Nanobody variants against an RNA-binding S4 domain-containing protein, one round of substitutions at a time

The target is an RNA-binding S4 domain-containing protein from an Oscillospiraceae bacterium, and the binder is a nanobody. Residues are numbered sequentially along each chain as shown.

Target sequence: MKTNTVTISTEFIRLDAFLKLTGEAPSGGQAKTWIQSGRITVNGEVCFQRGKKLRPGDNVGIGEEKTINVGSE

Starting binder sequence: QVQLVESGGGLVQAGGSLRLSCAASGRTSSIYGAGWFRQAPGKEREFVAVVSLSSGDSDYAHSVKGRFTISRDNAKNTVYLQMNSLKPEDTAVYYCAVLDLRKPPGVWAYWGQGTQVTVSS

Backbone model:
């Protein structure tokens, strides 16, 4: 499993926006599909909420391939 | 080894309501999410709604948000789709499907046979 950190400049970011920010989801439509199909975890738990607020210290799992940590600037 | 059986489809006039049921049987203890999809003639199958079986959190396709409600009854191993304010464009075969921890994330592990919903104008 690959692990990266991507920083945000705000207090939080929506899950769907974060997936676009990282470049993992090239469009909002793909981010939506991944979330709605259970491909995405937040802190180890499957998340179906596109608007889940992510903050520094949270981690996002994508399938079995990647984990991306949310960092601060 | 999970079987899904949809019921509740039928013919309804525009503006009407239907409630679909999806009963699960077999080895259901590792199922963590359930969803509804639909397929109209000549179109690709499309996502309708998903619900977490643990938290009850849900999400919907834009075309049905505000009109459809997905819910679950864990004691009965059953998932529902309440469909209100039905439109002719909602006409389709509706399928339920489930997410299972024994399958890769993002893979819909089991599917029902489908139930026909027809909305007349």
């Amino acid at each position: 499993m690959k692990t990266n950190t991507v920083t945000i400049s705000t207090e939080f970011i929506r899950l769907d926006a974060f997936l676009k920010l990282t470049g993992e989801a090239p469009s909002g439509g793909q981010a939506k599909t991944w979330i709605q199909s259970g491909r995405i975890t937040v802190n180890g738990e499957v998340c179906f909420q596109r608007g889940k607020k992510l903050r520094p210290g949270d981690n996002v799992g994508i399938g079995e391939e990647k984990t991306i940590n949310v960092g601060s600037e | 080894q999970v079987q899904l059986v949809e019921s509740g489809g039928g013919l309804v006039q525009a503006g009407g309501s239907l409630r679909l049921s999806c009963a699960a049987s077999g080895r259901t203890s590792s199922i963590y999410g359930a969803g509804w999809f639909r397929q109209a003639p000549g179109k690709e199958r499309e996502f309708v709604a998903v619900v977490s079986l643990s938290s009850g959190d849900s999400d919907y396709a834009h075309s049905v948000k505000g009109r459809f409600t997905i819910s679950r009854d864990n004691a009965k191993n059953t998932v529902y789709l309440q469909m209100n304010s039905l439109k002719p464009e909602d006409t389709a075969v509706y399928y339920c499907a489930v997410l299972d921890l024994r399958k890769p994330p993002g893979v819909w592990a089991y599917w029902g046979q489908g139930t026909q919903v027809t909305v007349s104008s």

Every structure and every outcome below was computed with a structure prediction model, and none has been confirmed by experiment.

The first variant carried four substitutions in the binder: Y to R at position 32 (CDR1), D to F at 57 and D to S at 59 (both CDR2), and L to F at 99 (CDR3). In the starting design, Y32 packed on the target's V46, D57 on Q49, and L99 on S37 and F48. D59 hydrogen-bonded to Q36 and formed a salt bridge with R50. In comparison to the starting design, the binder carrying these substitutions showed a predicted loss of affinity for the target, so the start was kept. The model gave no reliable placement for the new side chains. One likely contributor is S59, which has no charge to offer R50, but four changes at once leave the blame shared.

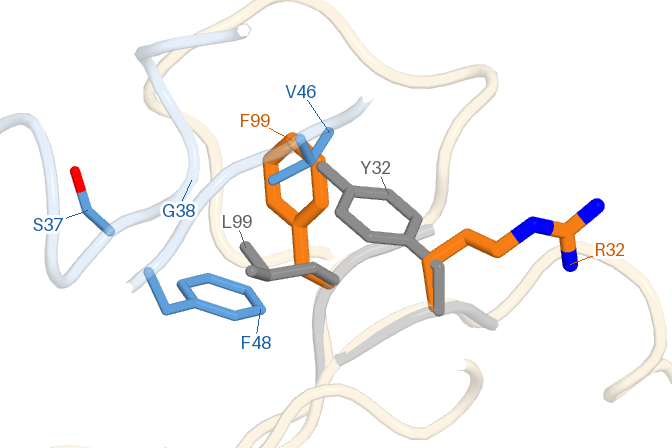
Close-up of L to F at position 99 and Y to R at position 32, laid onto the earlier design's pose, with target residues S37, G38, V46 and F48; the old side chains are gray, the new ones orange and the target's residues blue. In every panel, a dashed line is a polar contact in that particular model; the discussion ignores those that don't recur across predictions.

The next variant, again built on the starting design, had S to Y at position 52 in CDR2 and G to E at position 106 in CDR3. S52 packed on the target's F48, while G106 only skimmed S37, G38 and R39. In this variant, predicted recognition of the target was poorer than in the best design so far, which stayed in place. Neither new residue was positioned with confidence. Both substitutions put a much larger side chain where a small residue had sat close to the target, so crowding is a plausible cause, though the two were not separated.

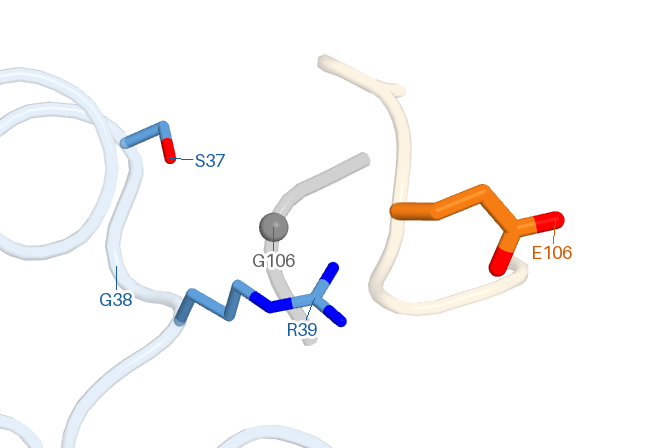
Close-up of G to E at position 106, laid onto the earlier design's pose, with target residues S37, G38 and R39.

Position 106 came up again in the third variant, as G to L, together with L to Q at position 99. L99 was the residue packed on S37 and F48, and G106 still made only marginal contact. Set against the best design so far, the variant was predicted to bind the target less well, and it was not carried forward. The contacts of Q99 and L106 could not be read with any certainty. Polar Q is probably a weaker match than L for the aromatic F48, but the added bulk at 106 may matter just as much.

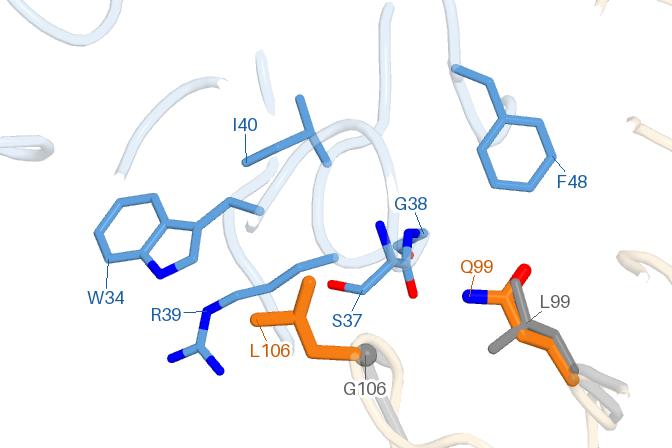
Close-up of G to L at position 106 and L to Q at position 99, laid onto the earlier design's pose, with target residues W34, S37, G38, R39, I40 and F48.

The fourth variant combined S to A at position 52 with L to P at position 99. The old residues both packed on F48, and L99 on S37 as well. Following these substitutions, the binder was predicted to bind the target about as strongly as before, and the starting design remained the reference. A52 still packed on F48, whereas P99 made only light contact with S37, G38 and F48. Elsewhere, Y32 gained a hydrogen bond to the backbone of G38, and L101 packed on R39 and bonded to it through its own backbone, while P105 lost its packing on G63 and E64. The gains and losses may simply have offset each other.

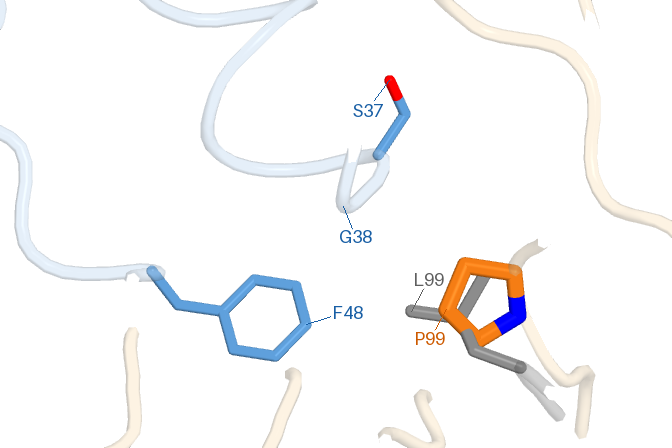
Close-up of L to P at position 99, with target residues S37, G38 and F48.

Next came D to Y at position 57 and S to N at position 58, both in CDR2. D57 packed on the target's Q49, and S58 lightly brushed the same residue. In comparison to the best design so far, the binder carrying this pair showed no real change in predicted affinity for the target, and it was not adopted. Y57 packed on both F48 and Q49, as a larger aromatic ring can, but N58 had no lasting contact. Y60 gained a backbone hydrogen bond to Q36 and P104 packed on E64, while P105 exchanged G63 and E64 for T41. The extra contact from Y57 brought no predicted benefit overall.

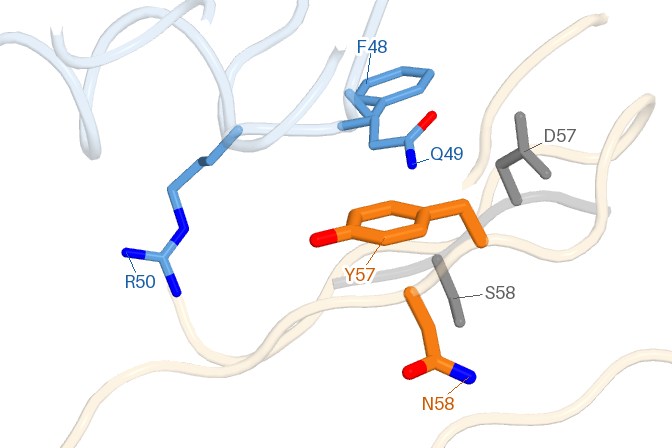
Close-up of D to Y at position 57 and S to N at position 58, with target residues F48, Q49 and R50.

The sixth variant placed two tyrosines in CDR3: L to Y at position 99 and P to Y at position 105. L99 packed on S37 and F48, and P105 on G63 and E64. In this variant, predicted recognition of the target was poorer than in the best design so far, which was retained. The model was unsure where either tyrosine belonged. Y99 is bulkier and more polar than L, which may suit the space by S37 and F48 less well, but this pair cannot show which tyrosine was at fault.

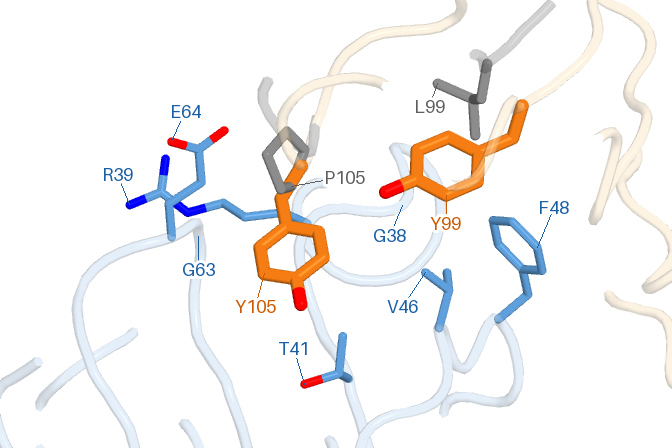
Close-up of P to Y at position 105 and L to Y at position 99, with target residues G38, R39, T41, V46, F48, G63 and E64.

Then D was changed to L at position 57 and to G at position 59. D57 packed on Q49, and D59 held Q36 by a hydrogen bond and R50 by a salt bridge. Set against the best design so far, this variant was predicted to bind the target less well, and the starting design stayed. No dependable contacts could be assigned to L57 or G59. Glycine has no side chain with which to answer the positive charge of R50, which is the likeliest reason, although L57 changed at the same time.

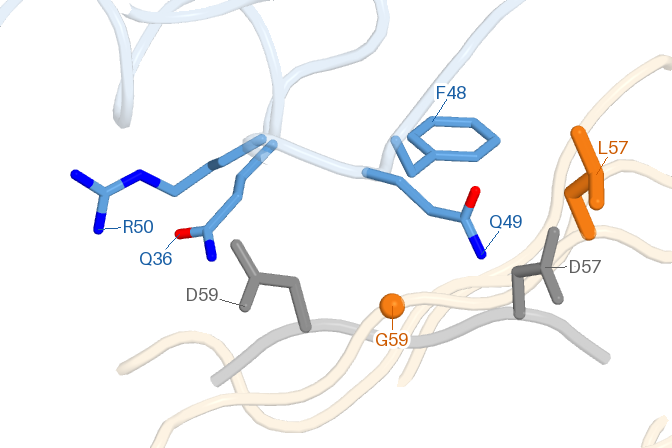
Close-up of D to G at position 59 and D to L at position 57, with target residues Q36, F48, Q49 and R50.

L to Y at position 99 returned in the eighth variant, this time with P to V at position 104. L99 had its usual packing on S37 and F48, while P104 had no stable contact with the target. Following these substitutions, the binder was predicted to bind the target more weakly, and it was set aside. Neither new side chain settled into a trustworthy position. Since P104 had contributed little, the larger, more polar Y99 is the stronger suspect, but that remains an inference.

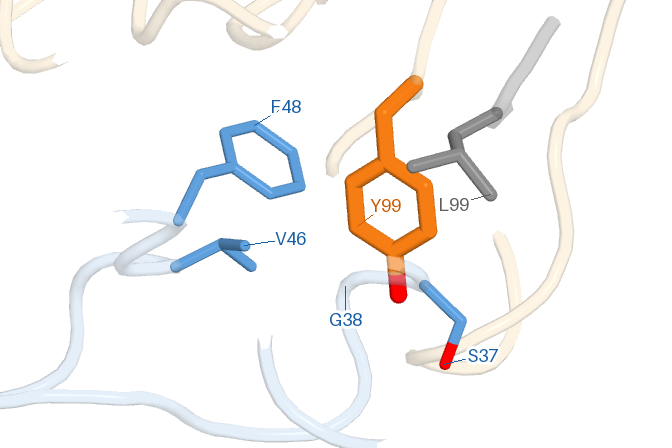
Close-up of L to Y at position 99, with target residues S37, G38, V46 and F48.

The ninth variant paired S to A at position 52 with L to F at position 99. Both old residues packed on F48, and L99 also on S37. In comparison to the best design so far, the binder carrying this pair showed a predicted loss of affinity for the target, and the starting design was kept. The placement of A52 and F99 was uncertain. A52 had been tolerated alongside P99, so suspicion falls on F99, whose ring is larger than the leucine side chain.

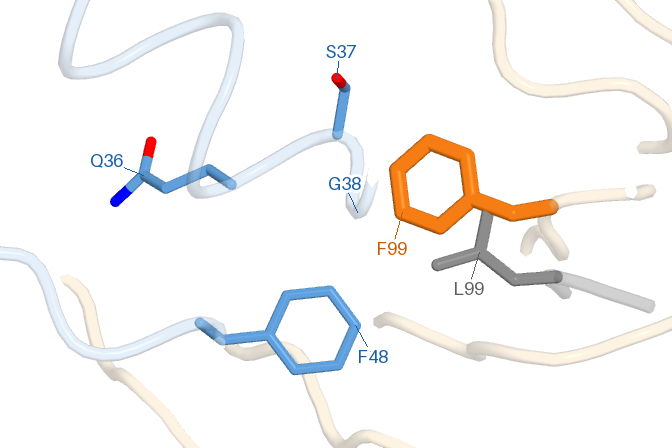
Close-up of L to F at position 99, with target residues Q36, S37, G38 and F48.

Four substitutions followed together: V to S at position 50, D to E at 59, P to N at 105 and G to L at 106. V50 packed on Q36 and F48, D59 paired with Q36 and R50, P105 packed on G63 and E64, and G106 sat lightly against S37, G38 and R39. In this variant, predicted recognition of the target was poorer than in the best design so far, which did not change. None of the four had a clear position. S50 gives F48 a smaller, more polar partner than V, a reasonable partial explanation, but no single change can be held responsible.

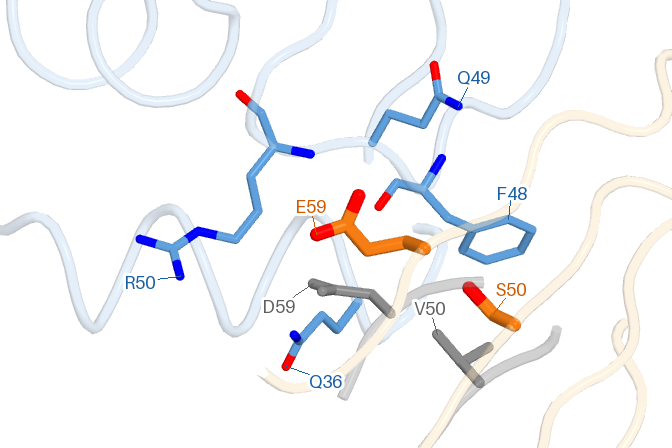
Close-up of D to E at position 59 and V to S at position 50, with target residues Q36, F48, Q49 and R50.

The eleventh variant had V to F at position 51, D to W at 57, D to E at 59 and G to H at 106. V51 barely reached F48, D57 packed on Q49, D59 bonded to Q36 and R50, and G106 made slight contact with S37, G38 and R39. Set against the best design so far, the variant was predicted to bind the target less well, and it was dropped. Again the new contacts were unclear. E59 keeps the negative charge, so loss of charge cannot be the explanation; all four side chains grew, and crowding is the simplest guess.

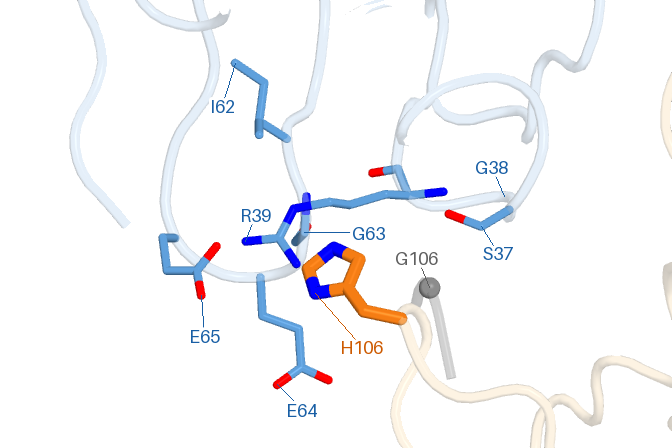
Close-up of G to H at position 106, laid onto the earlier design's pose, with target residues S37, G38, R39, I62, G63, E64 and E65.

Next, Y to R at position 32 was combined with P to Y at position 105. Y32 packed on V46, and P105 on G63 and E64. Following these substitutions, the binder was predicted to bind the target more strongly, and it replaced the starting design as the best so far. R32 only grazed E45 and V46, but Y105 packed on R39, T41, G63 and E64 and added a backbone hydrogen bond to E64. D57 now bonded to Q49, W108 to the backbone of S37, and G106 to G38, backbone to backbone. The broader reach of Y105 probably helped, though R32 came with it.

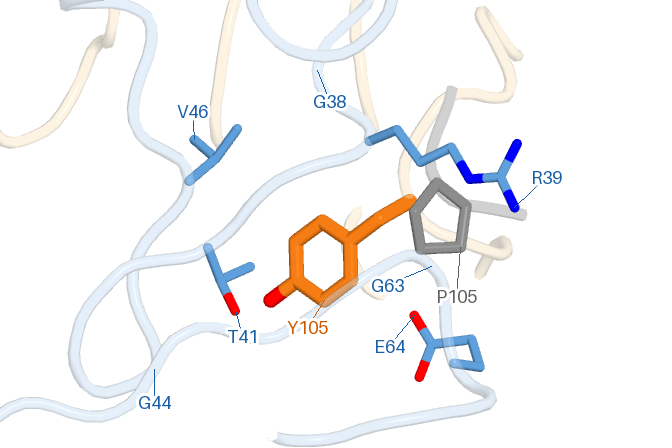
Close-up of P to Y at position 105, with target residues G38, R39, T41, G44, V46, G63 and E64.

On that new base, the next variant carried D to I at position 57, S to D at 58, D to R at 59 and P to S at 104. D57 packed on and bonded to Q49, S58 skimmed F48, D59 held Q36 and R50, and P104 lightly touched E64. In comparison to the best design so far, the binder carrying these substitutions showed a large predicted loss of affinity for the target, and it was rejected. No new contact could be assigned with confidence. R59 would set a positive charge near the positive R50, a likely contributor among the four.

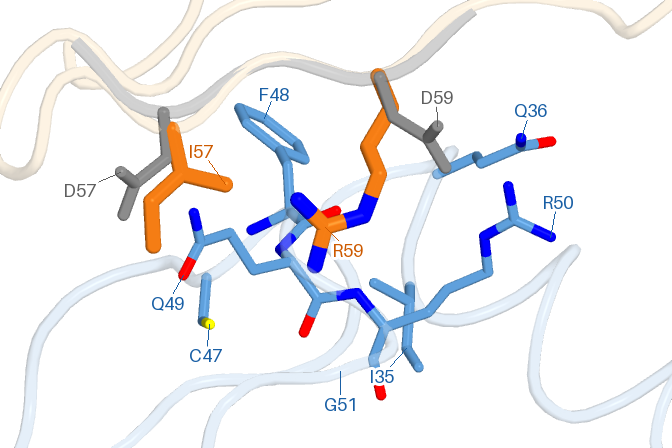
Close-up of D to R at position 59 and D to I at position 57, laid onto the earlier design's pose, with target residues I35, Q36, C47, F48, Q49, R50 and G51.

R to Y at position 32, restoring the original residue, was then tried with D to A at position 59. R32 lay lightly against E45 and V46, and D59 bonded to Q36 and R50. In this variant, predicted recognition of the target was poorer than in the best design so far, which held its place. Y32 packed on V46 again and A59 packed on F48. D57 gained a bond to the backbone of F48, and S58 a backbone bond to Q49, but Y105 lost its backbone bond to E64 and W108 its bond to S37. K65 also no longer sat near the like-charged R50. The missing acid at 59 is a likely cause, though not an isolated one.

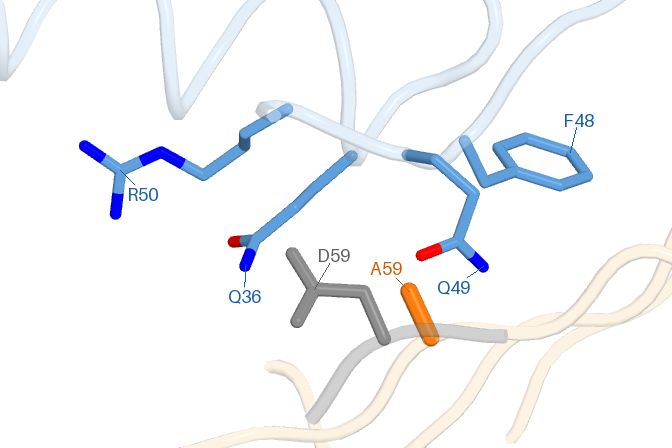
Close-up of D to A at position 59, with target residues Q36, F48, Q49 and R50.

The fifteenth variant had S to V at position 54 in CDR2 and Y to I at position 105. S54 barely met E45, while Y105 packed on R39, T41, G63 and E64 with a backbone bond to E64. Set against the best design so far, the variant was predicted to bind the target far better, and it became the new base. I105 kept every contact listed for Y105, and V54 packed on E45. R32 now formed a salt bridge with E45, and Y60 a backbone bond to Q36, while D57 lost its bond to Q49. The opposite charges of R32 and E45 offer a partial reason, but the contacts do not fully explain so large a gain.

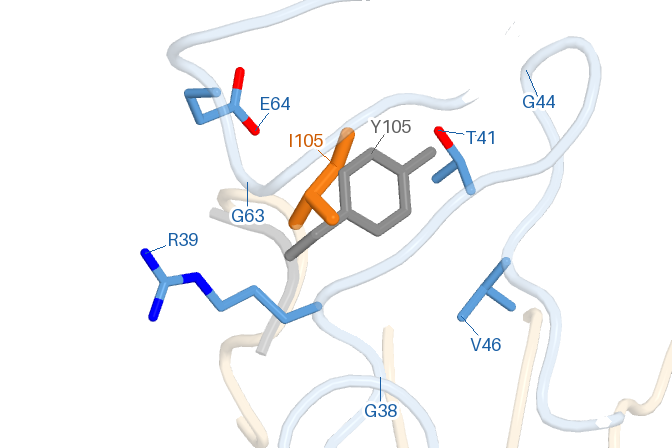
Close-up of Y to I at position 105, with target residues G38, R39, T41, G44, V46, G63 and E64.

The last variant made four substitutions: G to A at position 33, V to I at 51, D to G at 57 and L to S at 101. G33 and V51 only brushed F48, D57 packed on Q49, and L101 had no steady contact. Following these substitutions, the binder was predicted to bind the target more strongly, and it was carried forward. A33 packed on F48, I51 still just brushed it, G57 touched F48 and Q49 lightly, and S101 remained out of contact. L99 lost its packing on F48. The small nonpolar side chain of A33 may have helped against F48, but the four effects were not separated.

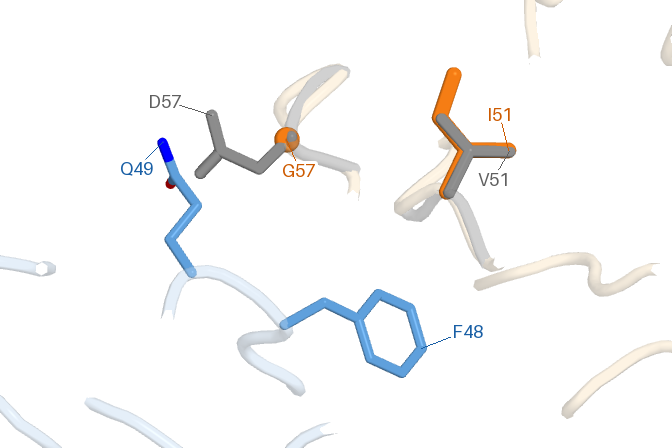
Close-up of D to G at position 57 and V to I at position 51, with target residues F48 and Q49.

That variant is the best design overall, with predicted binding far better than the start and an interface the model placed confidently.

Final binder sequence: QVQLVESGGGLVQAGGSLRLSCAASGRTSSIRAAGWFRQAPGKEREFVAVISLVSGGSDYAHSVKGRFTISRDNAKNTVYLQMNSLKPEDTAVYYCAVLDSRKPIGVWAYWGQGTQVTVSS

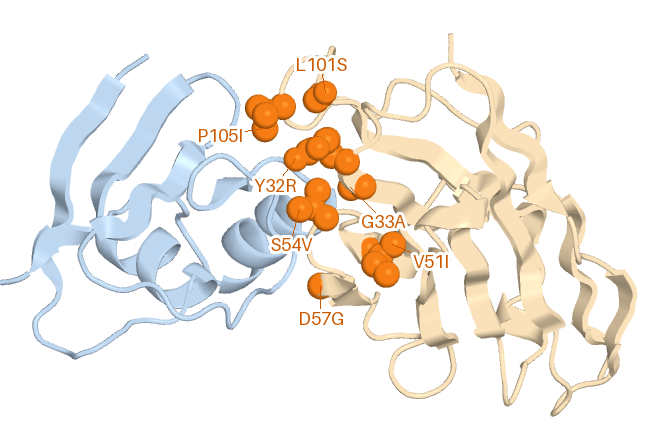
The whole final complex, with the target pale blue, the binder pale orange and the side chains that differ from the start shown as orange spheres.

What does this target seem to want from a binder? The predictions favor D at position 59, facing Q36 and R50. S, G, A and R there all appeared in weaker variants, and so did the longer E, though never alone. Position 105 favors a side chain that spreads over R39, T41, G63 and E64: Y did this in one improved variant and I in the next, although Y failed alongside Y99. G106 looks best left alone, since E, L and H all came with losses.

Around F48, the predictions favor modest nonpolar residues: V50 and A33 both pack there in the final design. S or A at 52 is acceptable, while Y52 appeared only in a weaker variant. At 99, L was kept and P was tolerated, but F, Y and Q always accompanied losses. Near E45, R32 and V54 look favorable together. Position 57 is more permissive: Y was neutral and G was part of a gain, so its contact with Q49 seems dispensable. The things to avoid are positive charge facing R50, as with R59, and extra bulk at 106. K65 still sits near R50 with the same charge and was never varied, so its effect remains an open question.